# Editing a minibinder against an HTH gntR-type domain-containing protein

The target was an HTH gntR-type domain-containing protein.

Target sequence: MSEVSVDVADPTPPFEQVRRQLAALIETGQIPHDERLPSVRQLAGDLGLATGTVARAYKELEAAGLVQTRRGGGTRAWHPVSGGAEARLRRSAAVFVAEIAALGVTPHQARAAVDDAFAALRDEPGPASAPATAQ

Starting binder sequence: PSDRERLMAAYGEARREAVAAAGSAPPEEIVRRLMARFRERHGELPYSEDDPRDYLQLTILKARQ

Backbone model:
């Protein structure tokens, strides 16, 4: 979990700094839905924090519905499927459209290419059947 | 001011005190003194004292670098 850190120049309490960074990673999909988070003890050790600091952050994430604690003590990311998936789709589509618009690709051409990509994914039989060249 | 605004102001004040005291005594002694002041000023917190103690410890270490 190398993307989480505490900055003491920020007067925001350490537990809230941890909470907001994890929430952002979960909401943006950088931590995927149902991904296992480090234990409270492991993350506290990694950050040089007391376990109570990280435990508070995890409790607030659970209260906000962004993590789910399993029987047996594991904690997993819990992303609202509809909102998260839709937001990720829109961002990916915006990046895609920006790239191909620079090439002069029309929307009709773009839609056809996307349809072809889905067809290829559905029909992919294995690595040996997809020559990229005239072979 | 809201409870959140009061808490952030408290951490800001504690940060300034920790920076000013860094290097004047062993870090553990500074933390103990400032935690006592924090507790007196703000009473019982809705969460454990681990968090403000972590903040003070990290602040002192940063200031001594």
């Amino acid at each position: 979990m190398s993307e989480v850190s505490v900055d003491v120049a920020d007067p925001t309490p350490p537990f809230e700094q941890v909470r907001r960074q994890l929430a952002a990673l979960i909401e943006t999909g950088q931590i995927p839905h149902d991904e296992r988070l480090p234990s409270v003890r492991q993350l506290a050790g990694d950050l040089g924090l007391a376990t109570g600091t990280v435990a508070r952050a995890y409790k607030e994430l659970e209260a906000a519905g962004l993590v789910q604690t399993r029987r047996g003590g594991g904690t997993r990311a819990w992303h609202p499927v509809s909102g998260g998936a839709e937001a990720r789709l829109r961002r990916s589509a915006a990046v895609f459209v920006a790239e191909i618009a620079a090439l002069g690709v029309t929307p009709h051409q773009a839609r056809a290419a996307v349809d072809d990509a889905f067809a290829a994914l559905r029909d992919e039989p294995g690595p040996a059947s997809a020559p990229a060249t005239a072979q | 001011p809201s409870d959140r605004e009061r808490l952030m102001a408290a951490y800001g004040e504690a940060r300034r005190e920790a920076v000013a005291a860094a290097g004047s005594a062993p870090p553990e002694e500074i933390v103990r003194r400032l935690m006592a002041r924090f507790r007196e000023r703000h009473g019982e917190l809705p969460y454990s004292e681990d968090d403000p103690r972590d903040y003070l410890q990290l602040t002192i270490l940063k200031a001594r670098q």

All structures here were predicted, and every judgment of binding was computed from them rather than measured.

## Y55W

Y55W, in the binder's third helix, ranked far lower than the starting design. Y55 had rested against target V8, P11 and P14 and hydrogen-bonded to the V8 backbone. With tryptophan, no reliable complex was predicted, perhaps because the larger ring did not fit this nonpolar patch.

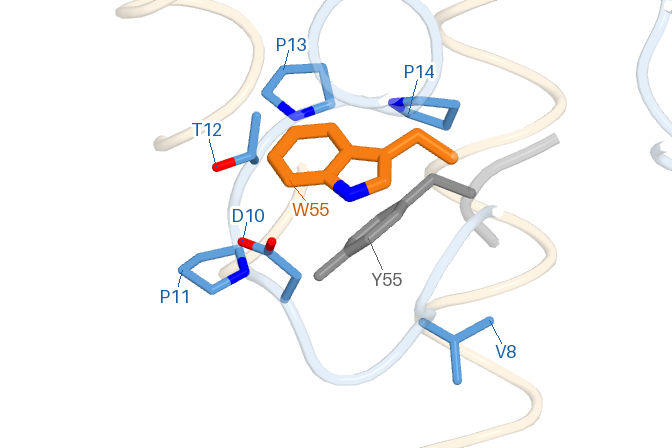
Y55W, with the old side chain in gray, the new one in orange and target residues, including V8, P11 and P14, in blue. These views use one predicted model apiece and draw its polar contacts as dashes; the description keeps to bonds found in a majority of the models.

## S48D

Predicted affinity decreased sharply with the binder loop edit S48D. Serine had only grazed target G52, yet the variant had no dependable placement on the target. So slight a contact does not explain the loss, although another negative charge near binder D50 and D51 may have been unfavorable.

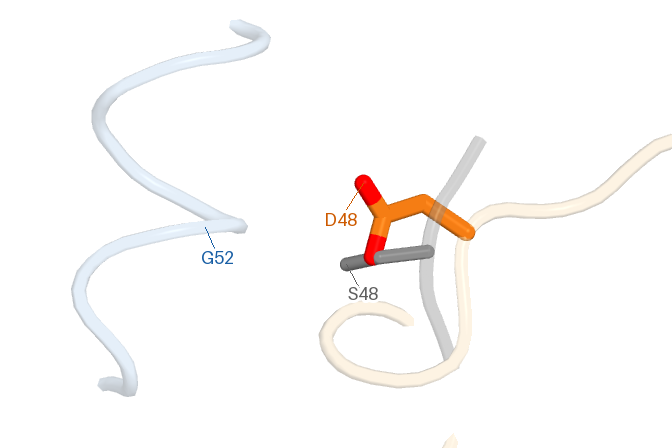
S48D beside target G52.

## R15T

R15T, in the first helix, came out far behind in the prediction. The arginine had reached a hydrogen bond with the backbone of target V8 and lain against A9. Threonine was probably too short to span that gap, and the binding mode became uncertain.

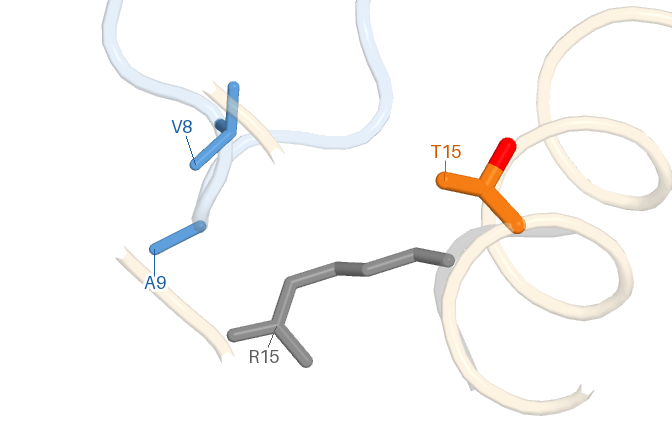
R15T laid onto the earlier design's pose, with target V8 and A9.

## D54S

The third-helix edit D54S also ranked far lower. D54 had sat against target L49 and A50, hydrogen-bonding to the A50 backbone and to T53. A carboxylate can accept hydrogen bonds in several directions, which the shorter, neutral serine probably could not reproduce. No convincing complex emerged.

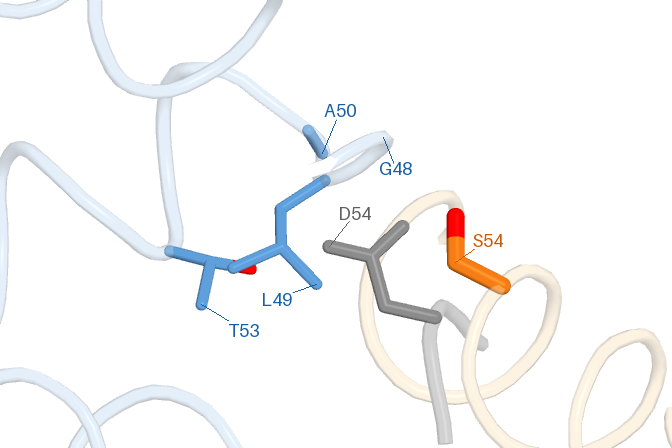
D54S with target L49, A50 and T53.

## L7M, Y47Q and D50N

Together, L7M, Y47Q and D50N greatly decreased predicted affinity. In the first helix, L7 had brushed target P13; in the loop, Y47 had leaned on target R56; and in the third helix, D50 had contacted target A50 and hydrogen-bonded to the G52 backbone. The variant could not be placed reliably, and no single edit could be blamed.

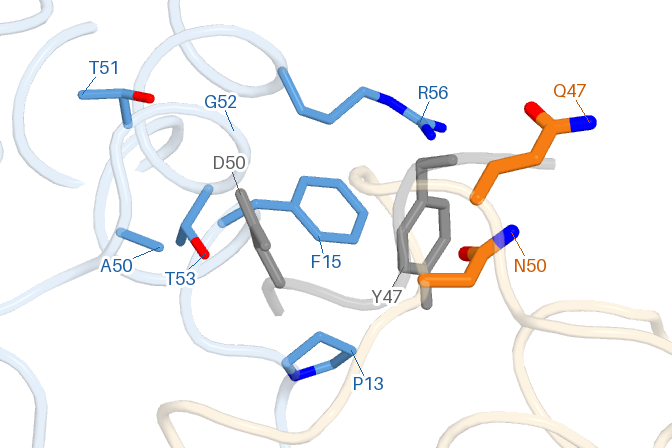
D50N and Y47Q overlaid on the earlier design's pose, near target A50, G52 and R56.

## D50A

On its own, D50A fell far behind the starting design in the prediction. Alanine has no side-chain acceptor to replace the aspartate's hydrogen bond to the backbone of target G52. The lack of a well-defined complex suggested that a polar group mattered here.

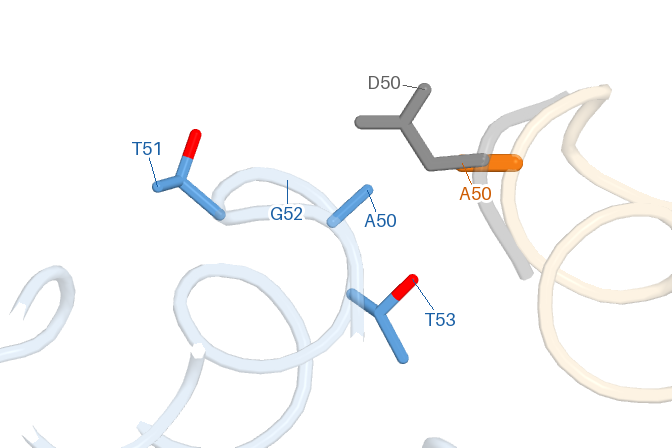
D50A with target A50, G52 and T53.

## K62R

K62R, near the end of the third helix, gave a much lower predicted affinity. Lysine had lain against target V8, whereas the arginine variant found no trustworthy docking position. Both residues are positive, so shape may have mattered, but the contacts left the cause unclear.

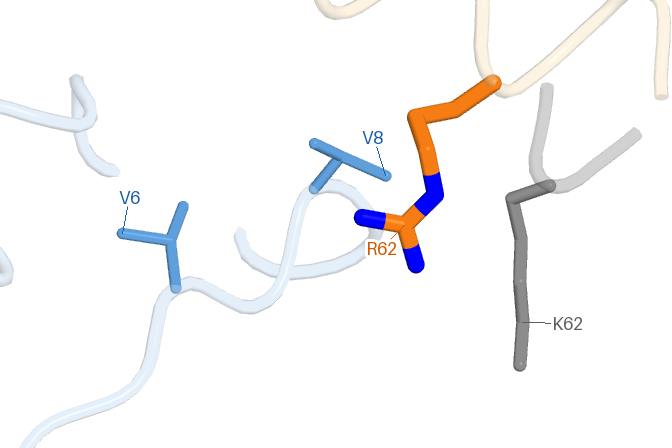
K62R near target V6 and V8.

## M8S

M8S, in the first helix, ranked higher than the starting design and became the current lead. Methionine had skimmed target P11, T12 and P13, while serine kept only a light touch on P11. No new contact explained the gain. A small side chain may have let the helix settle more easily against this proline-rich stretch.

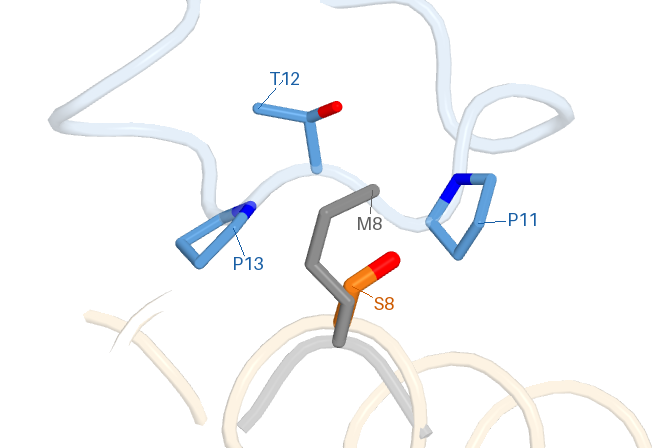
M8S facing target P11, T12 and P13.

## D50Y

Added to the current lead, D50Y ranked far lower. The compact aspartate had fitted against target A50 and G52, and with tyrosine the prediction gave no clear bound arrangement. The ring was probably too bulky, with its hydroxyl too far out to replace the hydrogen bond to G52.

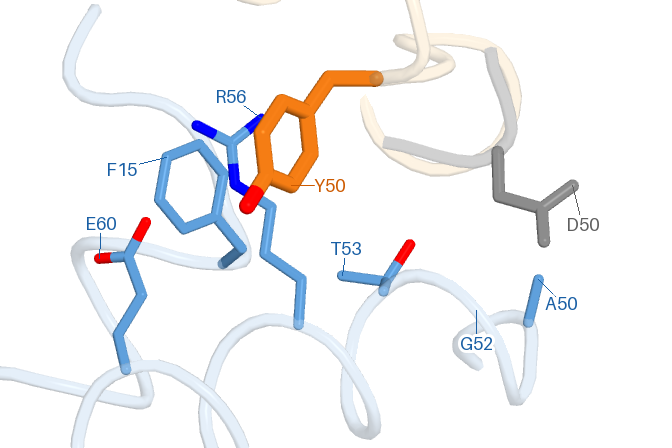
D50Y superimposed on the earlier design's pose, with target A50, G52, T53 and R56.

## D54R

Predicted affinity was much lower with D54R. The edit put a long, positive hydrogen-bond donor where aspartate had bonded to target T53 and the A50 backbone, and no credible complex resulted. Together with D54S, this suggested that the site needed a short acidic side chain.

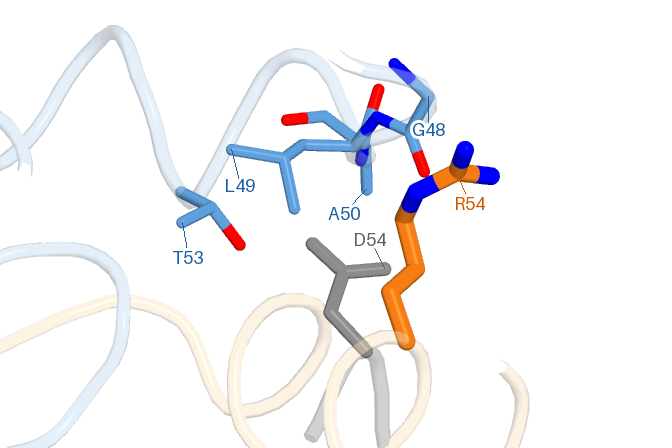
D54R laid onto the earlier design's pose, beside target L49, A50 and T53.

## Q57R

Q57R, in the third helix, increased predicted affinity and was carried forward with M8S. Glutamine had made no consistent contact with the target, but arginine hydrogen-bonded to the backbone of target G48. Its length and donor groups suit an exposed loop carbonyl, and this added bond plausibly accounted for the gain.

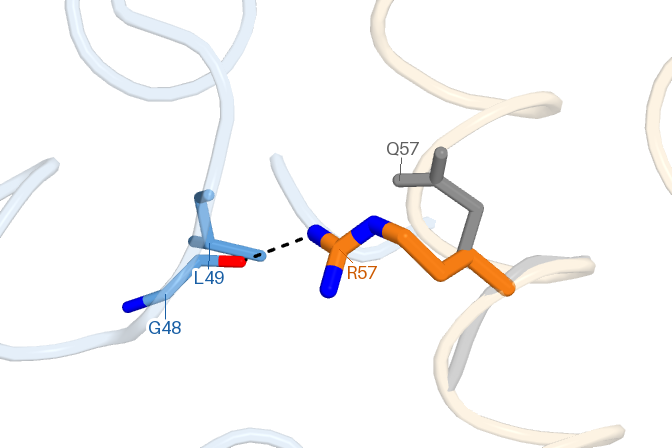
Q57R with target G48 and L49.

## D50T

D50T came out behind the current lead in the prediction. Threonine stayed against target A50 and formed a hydrogen bond to T53, but lost the packing and backbone bond at G52. A small polar residue thus seemed a partial substitute. The loss was milder than with alanine or tyrosine, though those had been tried before the binder carried R57.

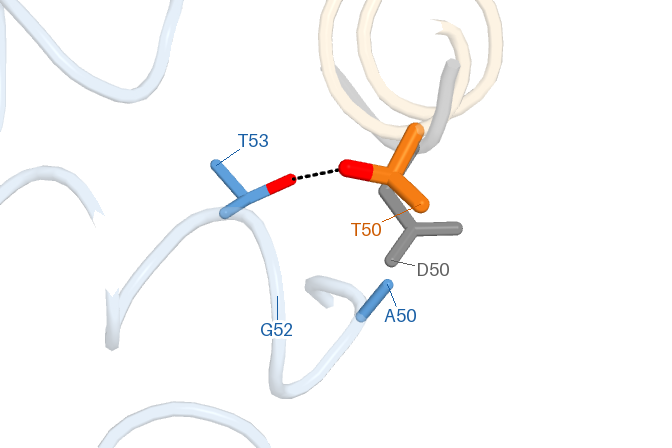
D50T among target A50, G52 and T53.

## D51P

With D51P, early in the third helix, predicted affinity decreased steeply. D51 had nestled against target P13, P14 and F15 and hydrogen-bonded to the F15 backbone. Proline lacks a side-chain acceptor and restricts the binder's own backbone, and either change could explain why no secure placement was found.

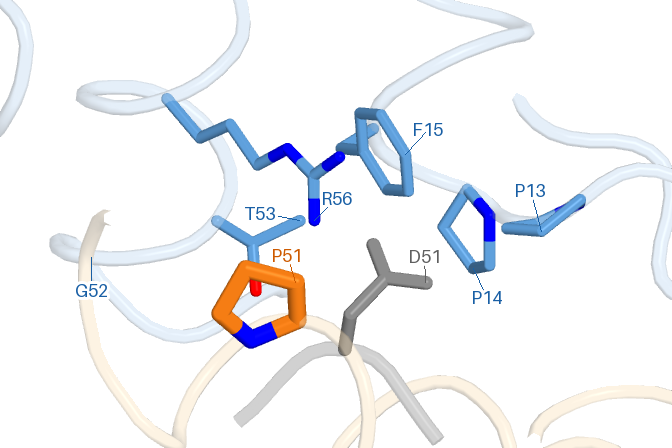
D51P near target P13, P14 and F15.

## D51L

D51L likewise ranked far lower. Leucine suits helices and offers nonpolar packing, yet it too left the complex uncertain. Neither leucine nor proline can replace the side-chain bond to target F15, which pointed to a need for aspartate's acceptor oxygens. Backbone NH groups at the start of a helix, where F15 sits, often pair with carboxylates.

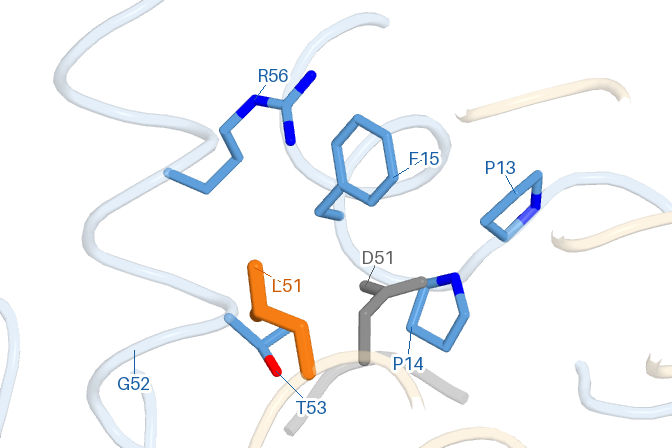
D51L with target P14, F15 and T53.

## P52L, Y55F and K62S

The variant combining P52L, Y55F and K62S came out ahead in the prediction, and all three third-helix edits entered the current lead. Neither proline nor leucine at binder position 52 had a lasting target contact. F55 kept the ring contacts with target V8, P11 and P14 while giving up tyrosine's hydrogen bond. K62 had by now only grazed target D7 and V8, and S62 grazed V8 alone.

Elsewhere, binder R4 gained packing against target F15 and E16 but approached the like-charged R19, and binder L58 lost contact with target V6. The gain could not be assigned to one edit, although the hydroxyl at position 55 was evidently dispensable in this setting.

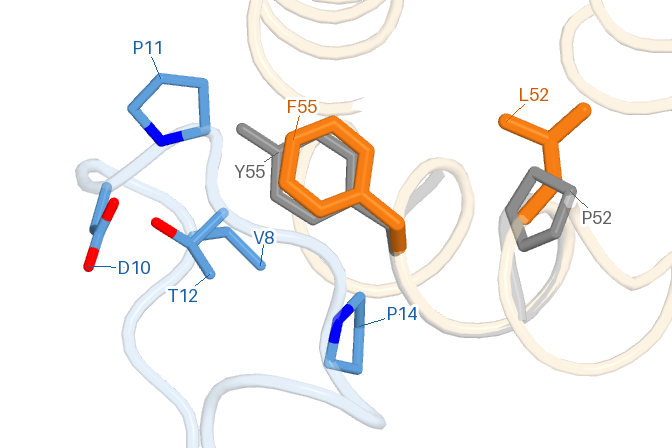
Y55F and P52L with target V8, P11 and P14.

## R4L, D51P and F55Y

Predicted affinity was far lower when R4L, D51P and F55Y were combined. In the first helix, R4 had formed salt bridges with target E16 and E60, which leucine cannot make. D51P again removed the acceptor for the target F15 backbone, while F55Y restored the original ring facing target V8, P11 and P14. No reliable complex appeared, but D51P alone had already had that effect, so the cost of the other edits remained unknown.

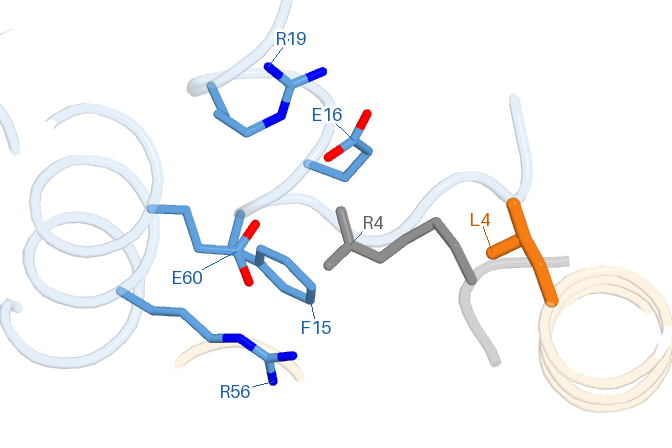
R4L overlaid on the earlier design's pose, with target F15, E16, R19, R56 and E60.

## Y11L

Y11L, in the first helix, ranked far lower than the current lead. Tyrosine had lain across target P11, P13 and P14, and the leucine variant had no well-supported binding mode. Aromatic faces stack well on proline rings, so nonpolar character alone was probably insufficient.

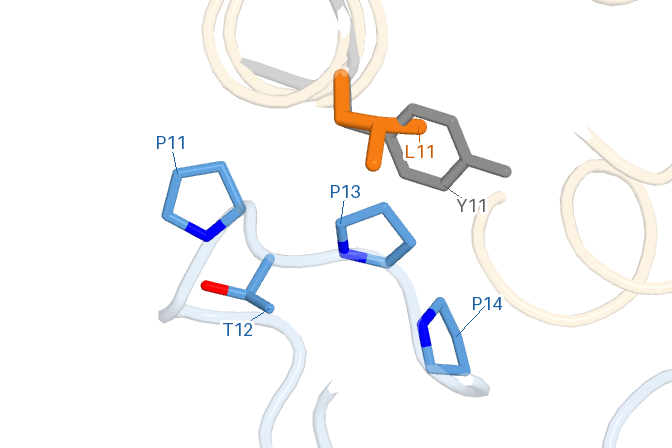
Y11L superimposed on the earlier design's pose, facing target P11, P13 and P14.

## The resulting design

The best design overall carried M8S, P52L, Y55F, Q57R and K62S. It ranked far higher than the starting design, and its interface was predicted with confidence.

Final binder sequence: PSDRERLSAAYGEARREAVAAAGSAPPEEIVRRLMARFRERHGELPYSEDDLRDFLRLTILSARQ

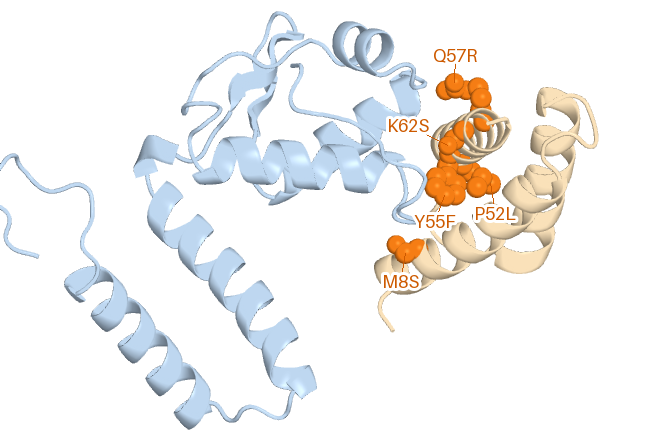
The whole final complex, with the target in pale blue, the binder in pale orange and side chains that differ from the start as orange spheres.

## What this target wants from a binder

The predictions favored aromatic rings at binder positions 11 and 55 against the target's proline-rich stretch, with tyrosine at 11 and phenylalanine or tyrosine at 55. They also favored aspartates at 50, 51 and 54. In the final model, D51 and D54 hydrogen-bonded to the target backbone at F15 and A50, respectively, while D50 lay against target A50 and G52 without its earlier hydrogen bond.

Around this center, arginines at binder positions 15 and 57 reached the target backbone at V8 and G48, and serine was preferred to methionine at binder position 8. Binder R4 paired with target glutamates, though its contribution was never isolated.

The predictions disfavored replacing any of those aspartates, enlarging the ring at 55, removing the ring at 11 or shortening R15 to threonine. They also argued against aspartate at 48 and arginine at 62, for reasons the contacts did not reveal.